# Substitutions in a minibinder against DltE

The target is the putative oxidoreductase DltE from Pseudomonadota.

Target sequence: MNFKGKIVLITGGASGIGAALAQRLKREGSTVIICGRDVNKLAAAAVKIGVTGYRCDVSDPEDCRTLIDMVGSEFGGLDMLVNCAGILLQYDMARVSDGMEKIRAEIETNAIAPVNLTYLALPLLKKSKAPTIVFVSSGLAYAAFAPTPVYSGTKALIHHVAQCLRHQFKSIGIRVFELLPPVTDTPLAADMNAAAFRKSPPEDVVDDLIKAMRAGKYEVPSGQSKQLRLMSRLAPRFLFDRMATALERK

Starting minibinder: MTKEEILEFYAENKEEIDKGLNDEYEKDMYERYKKMNKEELTDYLEEIIENGPEAKPFMKLLKKVLYVLFKVLKEKGIDVEEVLEEIENK

Backbone model:
Amino acid sequence: MNFKGKIVLITGGASGIGAALAQRLKREGSTVIICGRDVNKLAAAAVKIGVTGYRCDVSDPEDCRTLIDMVGSEFGGLDMLVNCAGILLQYDMARVSDGMEKIRAEIETNAIAPVNLTYLALPLLKKSKAPTIVFVSSGLAYAAFAPTPVYSGTKALIHHVAQCLRHQFKSIGIRVFELLPPVTDTPLAADMNAAAFRKSPPEDVVDDLIKAMRAGKYEVPSGQSKQLRLMSRLAPRFLFDRMATALERK
Amino acid sequence: MTKEEILEFYAENKEEIDKGLNDEYEKDMYERYKKMNKEELTDYLEEIIENGPEAKPFMKLLKKVLYVLFKVLKEKGIDVEEVLEEIENK
Repeated sequence: MNFKGKIVLITGGASGIGAALAQRLKREGSTVIICGRDVNKLAAAAVKIGVTGYRCDVSDPEDCRTLIDMVGSEFGGLDMLVNCAGILLQYDMARVSDGMEKIRAEIETNAIAPVNLTYLALPLLKKSKAPTIVFVSSGLAYAAFAPTPVYSGTKALIHHVAQCLRHQFKSIGIRVFELLPPVTDTPLAADMNAAAFRKSPPEDVVDDLIKAMRAGKYEVPSGQSKQLRLMSRLAPRFLFDRMATALERK
Repeated sequence: MTKEEILEFYAENKEEIDKGLNDEYEKDMYERYKKMNKEELTDYLEEIIENGPEAKPFMKLLKKVLYVLFKVLKEKGIDVEEVLEEIENK
């Protein structure tokens, strides 16, 4: 896969894996647009990386429509959509305050938004000579983590959606990749107990994705996500029980 | 796990593997693995080898999986050492 001259939209591109990917693709010769809802973070990241920033709250369907319309009108097309925006909330369902609001926020941002943006982007992607969609899910798509019940569910949802769309979009020439990161050294992972999960630098995760895209490998477990994929097939009951208490054993 | 660590684990435990299963988790694994063919079992062994040092936090789980995989391979008449050598020569 050649990235020179490609028009790329990255949601959640102001931090973590999204920012690292934006920087890498800019360096490879792509025209990169990053989006996020925090105007100050977005502006700082856009200047630092040297890319276009556009404010979008992906949980708002009107922001999504406006974003896709802007990409079409100002950049003339779209070659790659990267669904990387996400939030992770750790809580006990029986103890959480404002639970309905937290549940909605995770589902809207992690699950509904990437599917909506994919749908909205289809007319632009169909005009590309080599259209590509990347879903960023998680190793937790393979194995649920009890302290993050809704997050785990949203990543499993995207895992299945990516699988289905990979099949459906073959006939229209759109390639669908899924990146399944481990817990990484990013703001999203900062509140988790690092001793229970080996952290990976965002740059290493991006390297895995780029190598996989060049090799035509569509499902991309990165770092410890490889072990989660393997163990969820071989020992799902033991894996779940062991992980469910990982934070408690400190 | 490295291929060398897997071979060492097999050599140290190959007689114990014949004696049985140690807990409900291993019994659950056994019921799943006995349904797999040689190609499937070999592919999982190869994947365990490829995971290298990232597997360290899962070492206890990996050893349980290997114990049961070796037991199933032996019961199917498949030579464990021969399979591991075949993976090495790829």

Every structure here is a computed model, and every binding outcome is predicted from those models rather than measured.

## Glu54 to Asp, Phe58 to Leu, Leu61 to Gln

In the starting binder, Glu54 on helix 3 touches the target's Gly223. Phe58, in the following loop, meets target Gln227 and Leu228, while Leu61 on helix 4 rests against target Met231, Phe238 and Leu239.

Together the substitutions are expected to help, so this candidate becomes the parent, the design that further changes build on. Asp54 touches target Lys226 and hydrogen-bonds through its backbone to Gln227. Leu58 contacts target Met192, Gln227 and Met231, and Gln61 keeps Met231 and Phe238. No single substitution can take the credit.

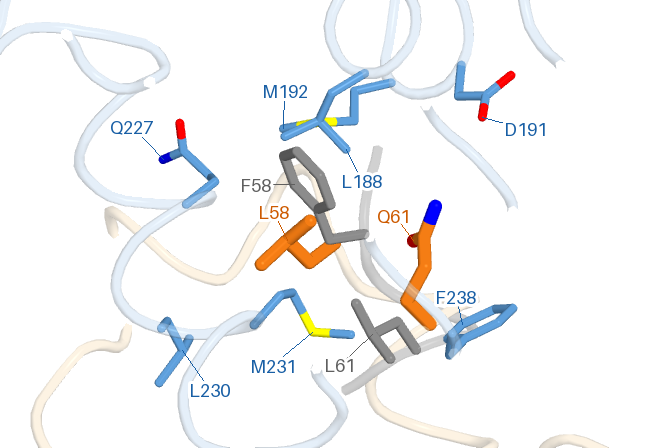
Phe58 to Leu and Leu61 to Gln near target Met192, Gln227, Met231 and Phe238, with old side chains gray, new ones orange and target residues blue. Dashes in these pictures mark polar contacts in a single prediction; only those that persist from model to model count as bonds in the text.

## Arg32 to Ile, Pro57 to Glu, Leu58 to Ile

Arg32, on the parent's helix 2, hydrogen-bonds to the target backbone at Arg233 and leans on Pro236. Pro57 touches target Phe197 from the loop it shares with Leu58.

The predicted loss is large, and the parent stays. The candidate cannot be placed reliably on the target, so there are no new contacts to interpret.

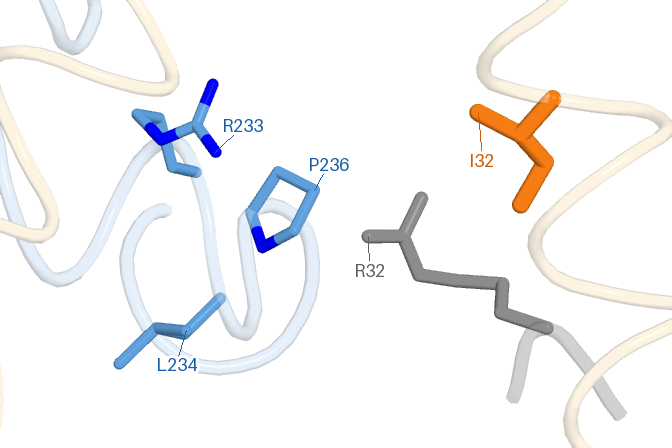
Arg32 to Ile, overlaid on the parent's pose beside target Arg233, Leu234 and Pro236.

## Asn51 to Asp, Leu58 to Phe, Gln61 to Val

Asn51 on helix 3 touches target Leu230, while Leu58 and Gln61 share target Met231.

Predicted binding is essentially unchanged, and the parent is kept. Asp51 makes a backbone hydrogen bond to target Gln227, Phe58 trades Met192 and Met231 for a patch including Leu188, Leu228 and Leu239, and Val61 adds Leu239 and Arg242. Broader contact brings no net benefit here.

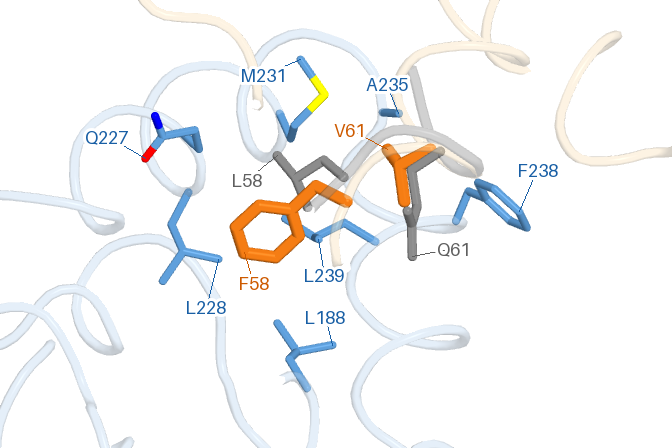
Leu58 to Phe and Gln61 to Val near target Leu228, Met231 and Leu239, with the parent overlaid on the new pose.

## Met29 to Phe, Tyr44 to Leu, Glu47 to Leu

Met29 on helix 2 touches target Ala235. On helix 3, Tyr44 contacts target Leu234 and hydrogen-bonds to the Arg233 backbone, while Glu47 forms a salt bridge with that arginine.

Neither gain nor loss is predicted, so the parent stands. Phe29 adds target Phe238, and both leucines meet Leu234. The extra hydrophobic packing may offset the lost polar bonds.

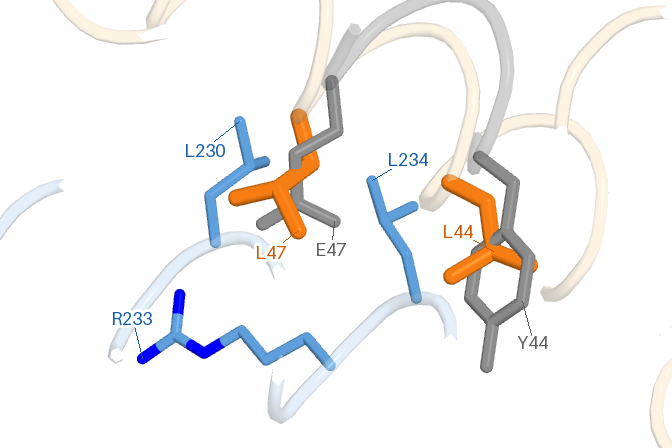
Glu47 to Leu and Tyr44 to Leu beside target Leu230, Arg233 and Leu234.

## Lys14 to Glu, Glu47 to Asp, Glu88 to Lys

Lys14 on helix 1 and Glu88 near the binder's end have no stable target contact. Glu47 lies against target Leu230 and pairs with Arg233.

A predicted gain makes this candidate the new parent. Asp47 forms salt bridges with target Arg229 as well as Arg233, and the binder's Asp43 now also pairs with Arg233. The shorter acid plausibly fits these arginines better, though the other substitutions could contribute.

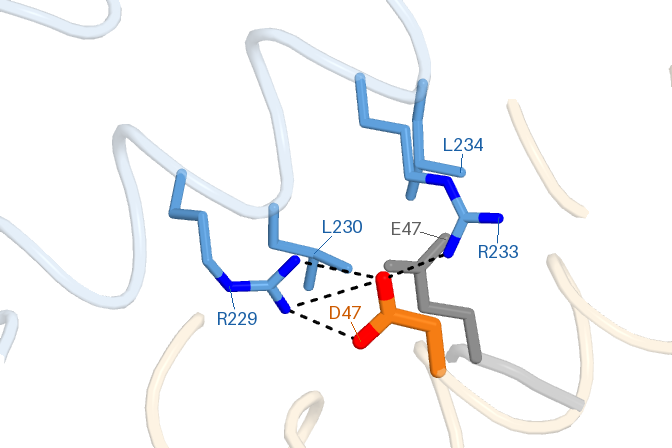
Glu47 to Asp among target Arg229, Leu230, Arg233 and Leu234.

## Glu24 to Trp, Asp43 to Glu, Val65 to Ile

Glu24 on helix 2 pairs with target Arg237, close to the like charge of Asp241. Asp43 pairs with target Arg233, and Val65 on helix 4 touches Leu234.

This combination is expected to hurt badly and is dropped. Trp24 lies against target Arg237 but cannot form a salt bridge, although the binder's Asp28 picks one up. Glu43 keeps its pairing, and Ile65 adds target Met231 and Ala235. Added bulk may be the trouble, but the contacts do not clearly explain it.

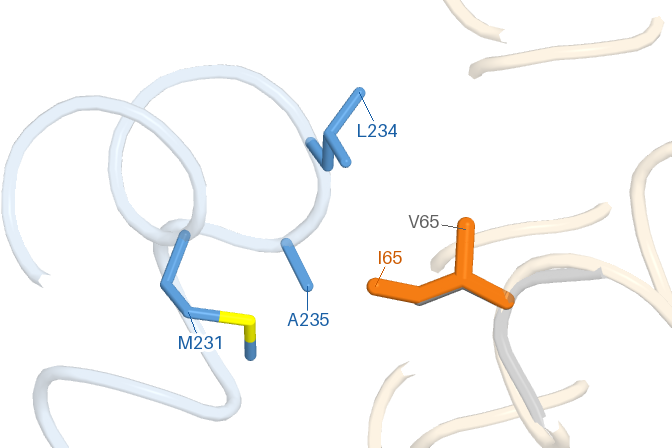
Val65 to Ile near target Met231, Leu234 and Ala235, with the parent overlaid on the new pose.

## Tyr25 to Asn, Gln61 to Ile

Tyr25 on helix 2 spans target Arg237, Phe238 and Asp241, hydrogen-bonding to the last. Gln61 touches Phe238.

The result is a predicted loss, leaving the parent in place. Ile61 adds target Met231, but Asn25 retains only Phe238. Asparagine is probably too short to replace tyrosine's ring and hydroxyl.

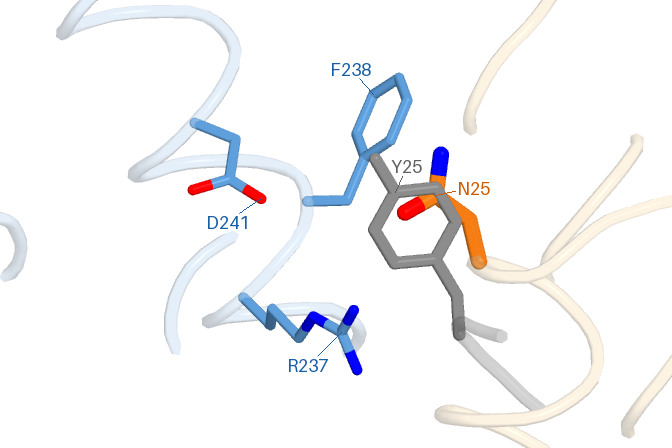
Tyr25 to Asn opposite target Arg237, Phe238 and Asp241.

## Asp28 to Arg, Arg32 to Gly, Tyr44 to Asp

Asp28 on helix 2 touches target Arg237. In this parent, Arg32 and Tyr44 hydrogen-bond to the target backbone at Leu234 and Arg233, respectively.

A large predicted loss rules the candidate out, and its position on the target is uncertain. Removing those hydrogen-bonding side chains and putting a positive charge beside target Arg237 are both possible causes.

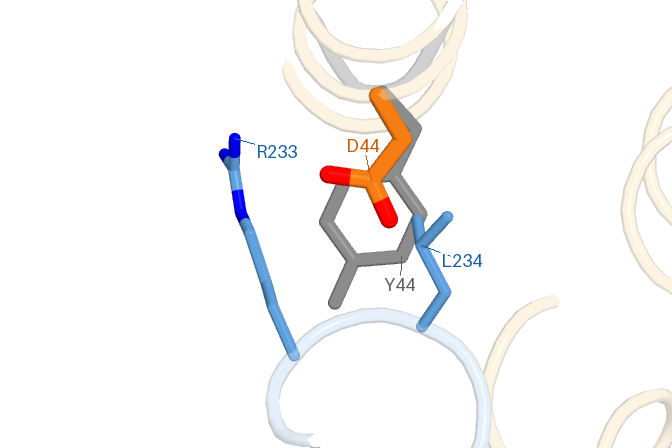
Tyr44 to Asp, overlaid on the parent's pose beside target Arg233 and Leu234.

## Asp28 to Glu, Asp43 to Glu, Asp47 to Lys

These binder aspartates all face target arginines: Asp28 touches Arg237, Asp43 pairs with Arg233, and Asp47 with Arg229 and Arg233.

The substitutions are expected to hurt greatly and are not kept. Glu28 still touches Arg237, but the salt bridges from positions 43 and 47 vanish, and Lys47 only grazes target Leu230. The arginines probably repel the lysine.

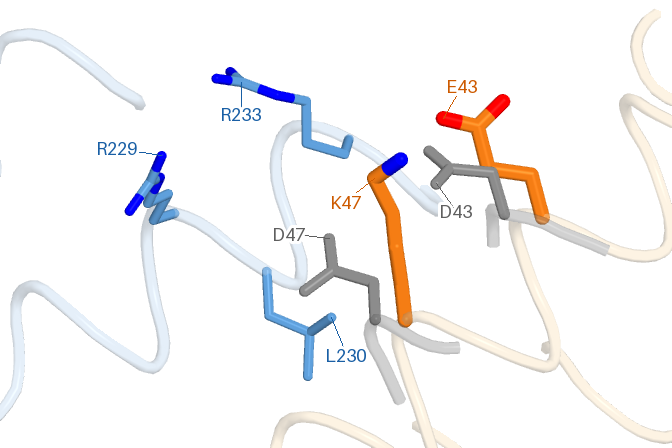
Asp47 to Lys and Asp43 to Glu near target Arg229, Leu230 and Arg233.

## Phe9 to Tyr, Asp47 to Glu, Asp54 to Glu

Phe9 on helix 1 has no lasting target contact. Asp47 bridges target Arg229 and Arg233, and the Asp54 backbone bonds to Gln227.

With a loss predicted, the parent remains. Glu54 gains a salt bridge to target Lys226, but Glu47 misses Arg229 and the binder's Asp43 releases Arg233. This reverses the pairing that arrived with Asp47, suggesting that side-chain length matters there.

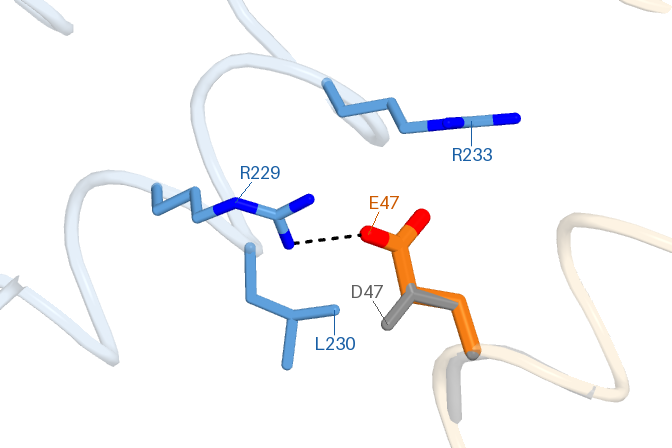
Asp47 to Glu near target Arg229, Leu230 and Arg233, with the parent overlaid on the new pose.

## Glu24 to Asp, Asp43 to Gln, Leu62 to Pro

Glu24 and Asp43 pair with target Arg237 and Arg233, respectively. Leu62 on helix 4 brushes target Leu230 and Leu234.

The candidate is discarded with a heavy predicted loss. The binder shifts, both pairings disappear, and Asp47 loses target Arg229. Proline, which lacks a backbone hydrogen-bond donor, may also distort helix 4.

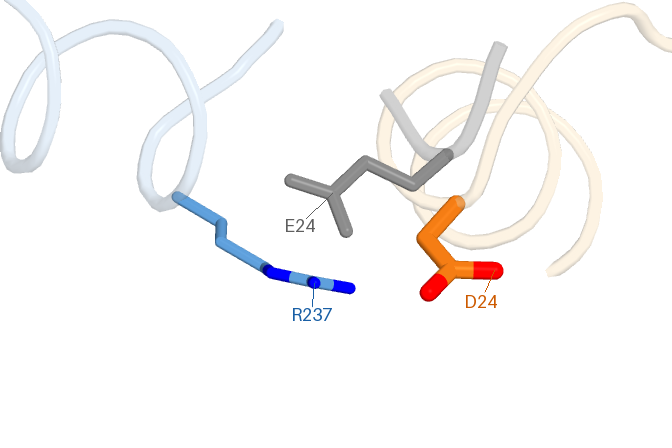
Glu24 to Asp beside target Arg237.

## Asp43 to Pro, Ile48 to Met, Asp54 to Glu

Along the binder's helix 3, Asp43 pairs with target Arg233, Ile48 touches Leu234, and Asp54 bonds to Gln227.

These changes are expected to hurt severely, so the parent stays. Met48 keeps target Leu234 and Glu54 pairs with Lys226, but Pro43 has no stable contact and Asp47 loses Arg229. Proline removes a charge and may disturb the helix.

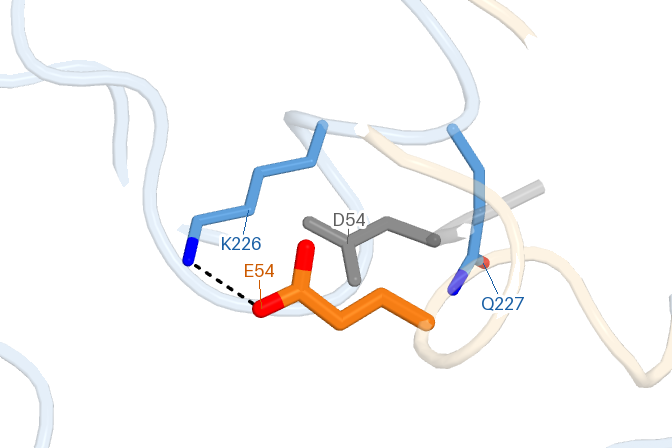
Asp54 to Glu beside target Lys226 and Gln227.

## Arg32 to Met, Asp43 to Glu, Asp54 to Pro

Arg32 bonds to the target's Leu234 backbone and touches Pro236. Asp43 and Asp54 engage target Arg233 and Gln227.

The predicted loss is large, and nothing carries forward. Met32 keeps Pro236 without the hydrogen bond, Glu43 disengages, Pro54 scarcely reaches Gln227, and Asp47 loses target Arg229. Losing these polar interactions together is the likely cost.

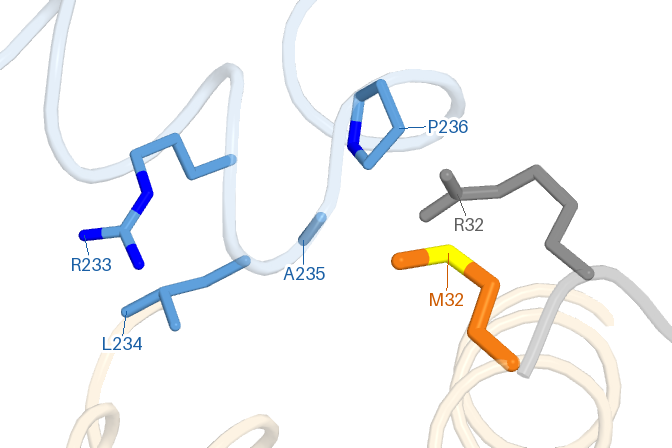
Arg32 to Met beside target Arg233 through Pro236.

## Ala55 to Leu, Val65 to Arg

Ala55 on helix 3 lightly touches target Gln227 and Leu230, while Val65 sits against Leu234.

This pair is expected to hurt substantially and is set aside. Leu55 meets target Gln227, and Arg65 contacts Phe238 instead of Leu234. Either crowding at position 55 or a charge on this hydrophobic surface could be responsible.

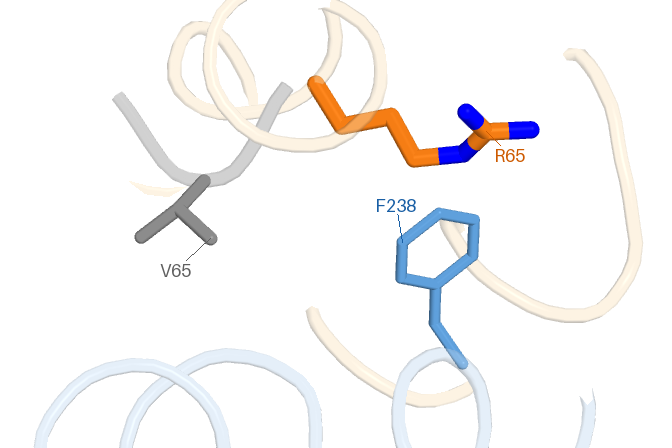
Val65 to Arg near target Phe238, with the parent overlaid on the new pose.

## Arg32 to Lys, Tyr33 to Asn

These neighbors on the binder's helix 2 both hydrogen-bond to the target backbone at Leu234.

A steep loss is predicted, and the parent holds. No dependable bound arrangement emerges. Lysine preserves the charge, so reach and hydrogen-bond geometry may be what is missing, at either position.

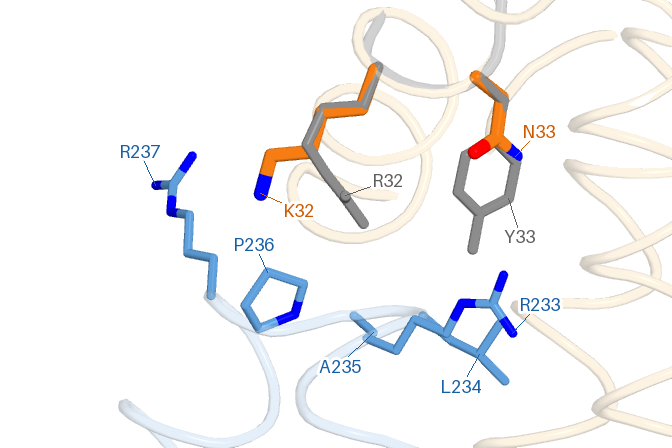
Arg32 to Lys and Tyr33 to Asn, overlaid on the parent's pose beside target Arg233 through Arg237.

## Arg32 to Trp, Asp43 to Trp, Asp54 to Leu

The parent's Arg32, Asp43 and Asp54 make polar bonds with target Leu234, Arg233 and Gln227, respectively.

Replacing them brings a large predicted loss, and the candidate is dropped. Trp32 still touches target Pro236, but those bonds disappear, along with Asp47's bridge to Arg229. Hydrophobic bulk seems a poor replacement for them.

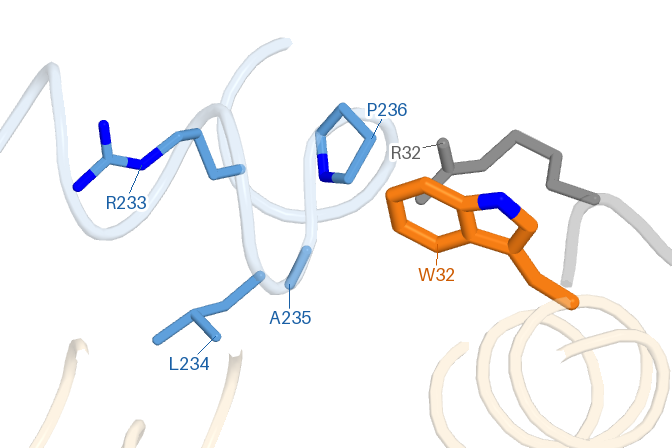
Arg32 to Trp beside target Arg233 through Pro236.

## Pro53 to Glu, Leu58 to Phe

Pro53 on helix 3 makes no stable target contact, and in this parent Leu58 touches only target Met231.

The pair is expected to help and is carried forward. Phe58 nestles among target Met192, Met231, Phe238 and Leu239, while Asp54 regains Lys226 and Gln61 regains Met231. The ring plausibly fills this hydrophobic patch better. However, earlier designs placed Phe58 differently and showed no advantage, so context seems to matter, and Glu53 may contribute despite having no steady contact.

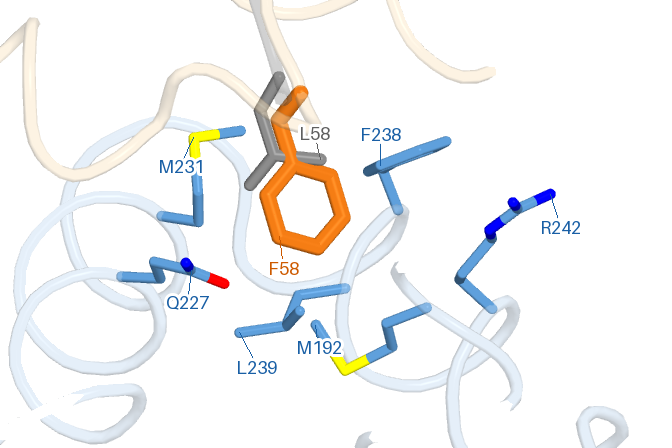
Leu58 to Phe among target Met192, Met231, Phe238 and Leu239.

## The final design

This last candidate is the best overall, with a large predicted gain over the start. It carries Lys14 to Glu, Glu47 to Asp, Pro53 to Glu, Glu54 to Asp, Leu61 to Gln and Glu88 to Lys, with position 58 back at its original phenylalanine.

Final sequence: MTKEEILEFYAENEEEIDKGLNDEYEKDMYERYKKMNKEELTDYLEDIIENGEDAKPFMKQLKKVLYVLFKVLKEKGIDVEEVLEEIKNK

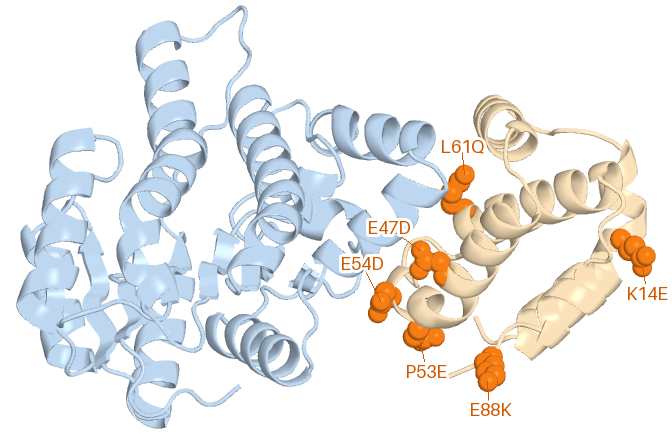
The final complex, with the target pale blue, the binder pale orange and side chains that differ from the start as orange spheres.

## What DltE wants from a binder

The predictions favor short acids at binder positions 43 and 47, facing target Arg229 and Arg233, and retain Glu24 opposite Arg237. They also favor covering the target's hydrophobic surface, with Phe58 against Met192, Met231, Phe238 and Leu239, Gln61 alongside, and compact Ile48 and Val65 on Leu234.

Around that core, the favored binder keeps its hydrogen bonds: Tyr25 to target Asp241, Tyr33 and Tyr44 to the target backbone, and the Asp54 backbone to Gln227. It also keeps Arg32 against target Pro236.

Because the substitutions came in groups, advice on single positions is an inference. Still, every candidate that replaces Arg32 or Asp43 shows a large predicted loss. The predictions also argue against positive charge at binder positions 47 and 65, a small side chain at 25, and new prolines in the contacting helices.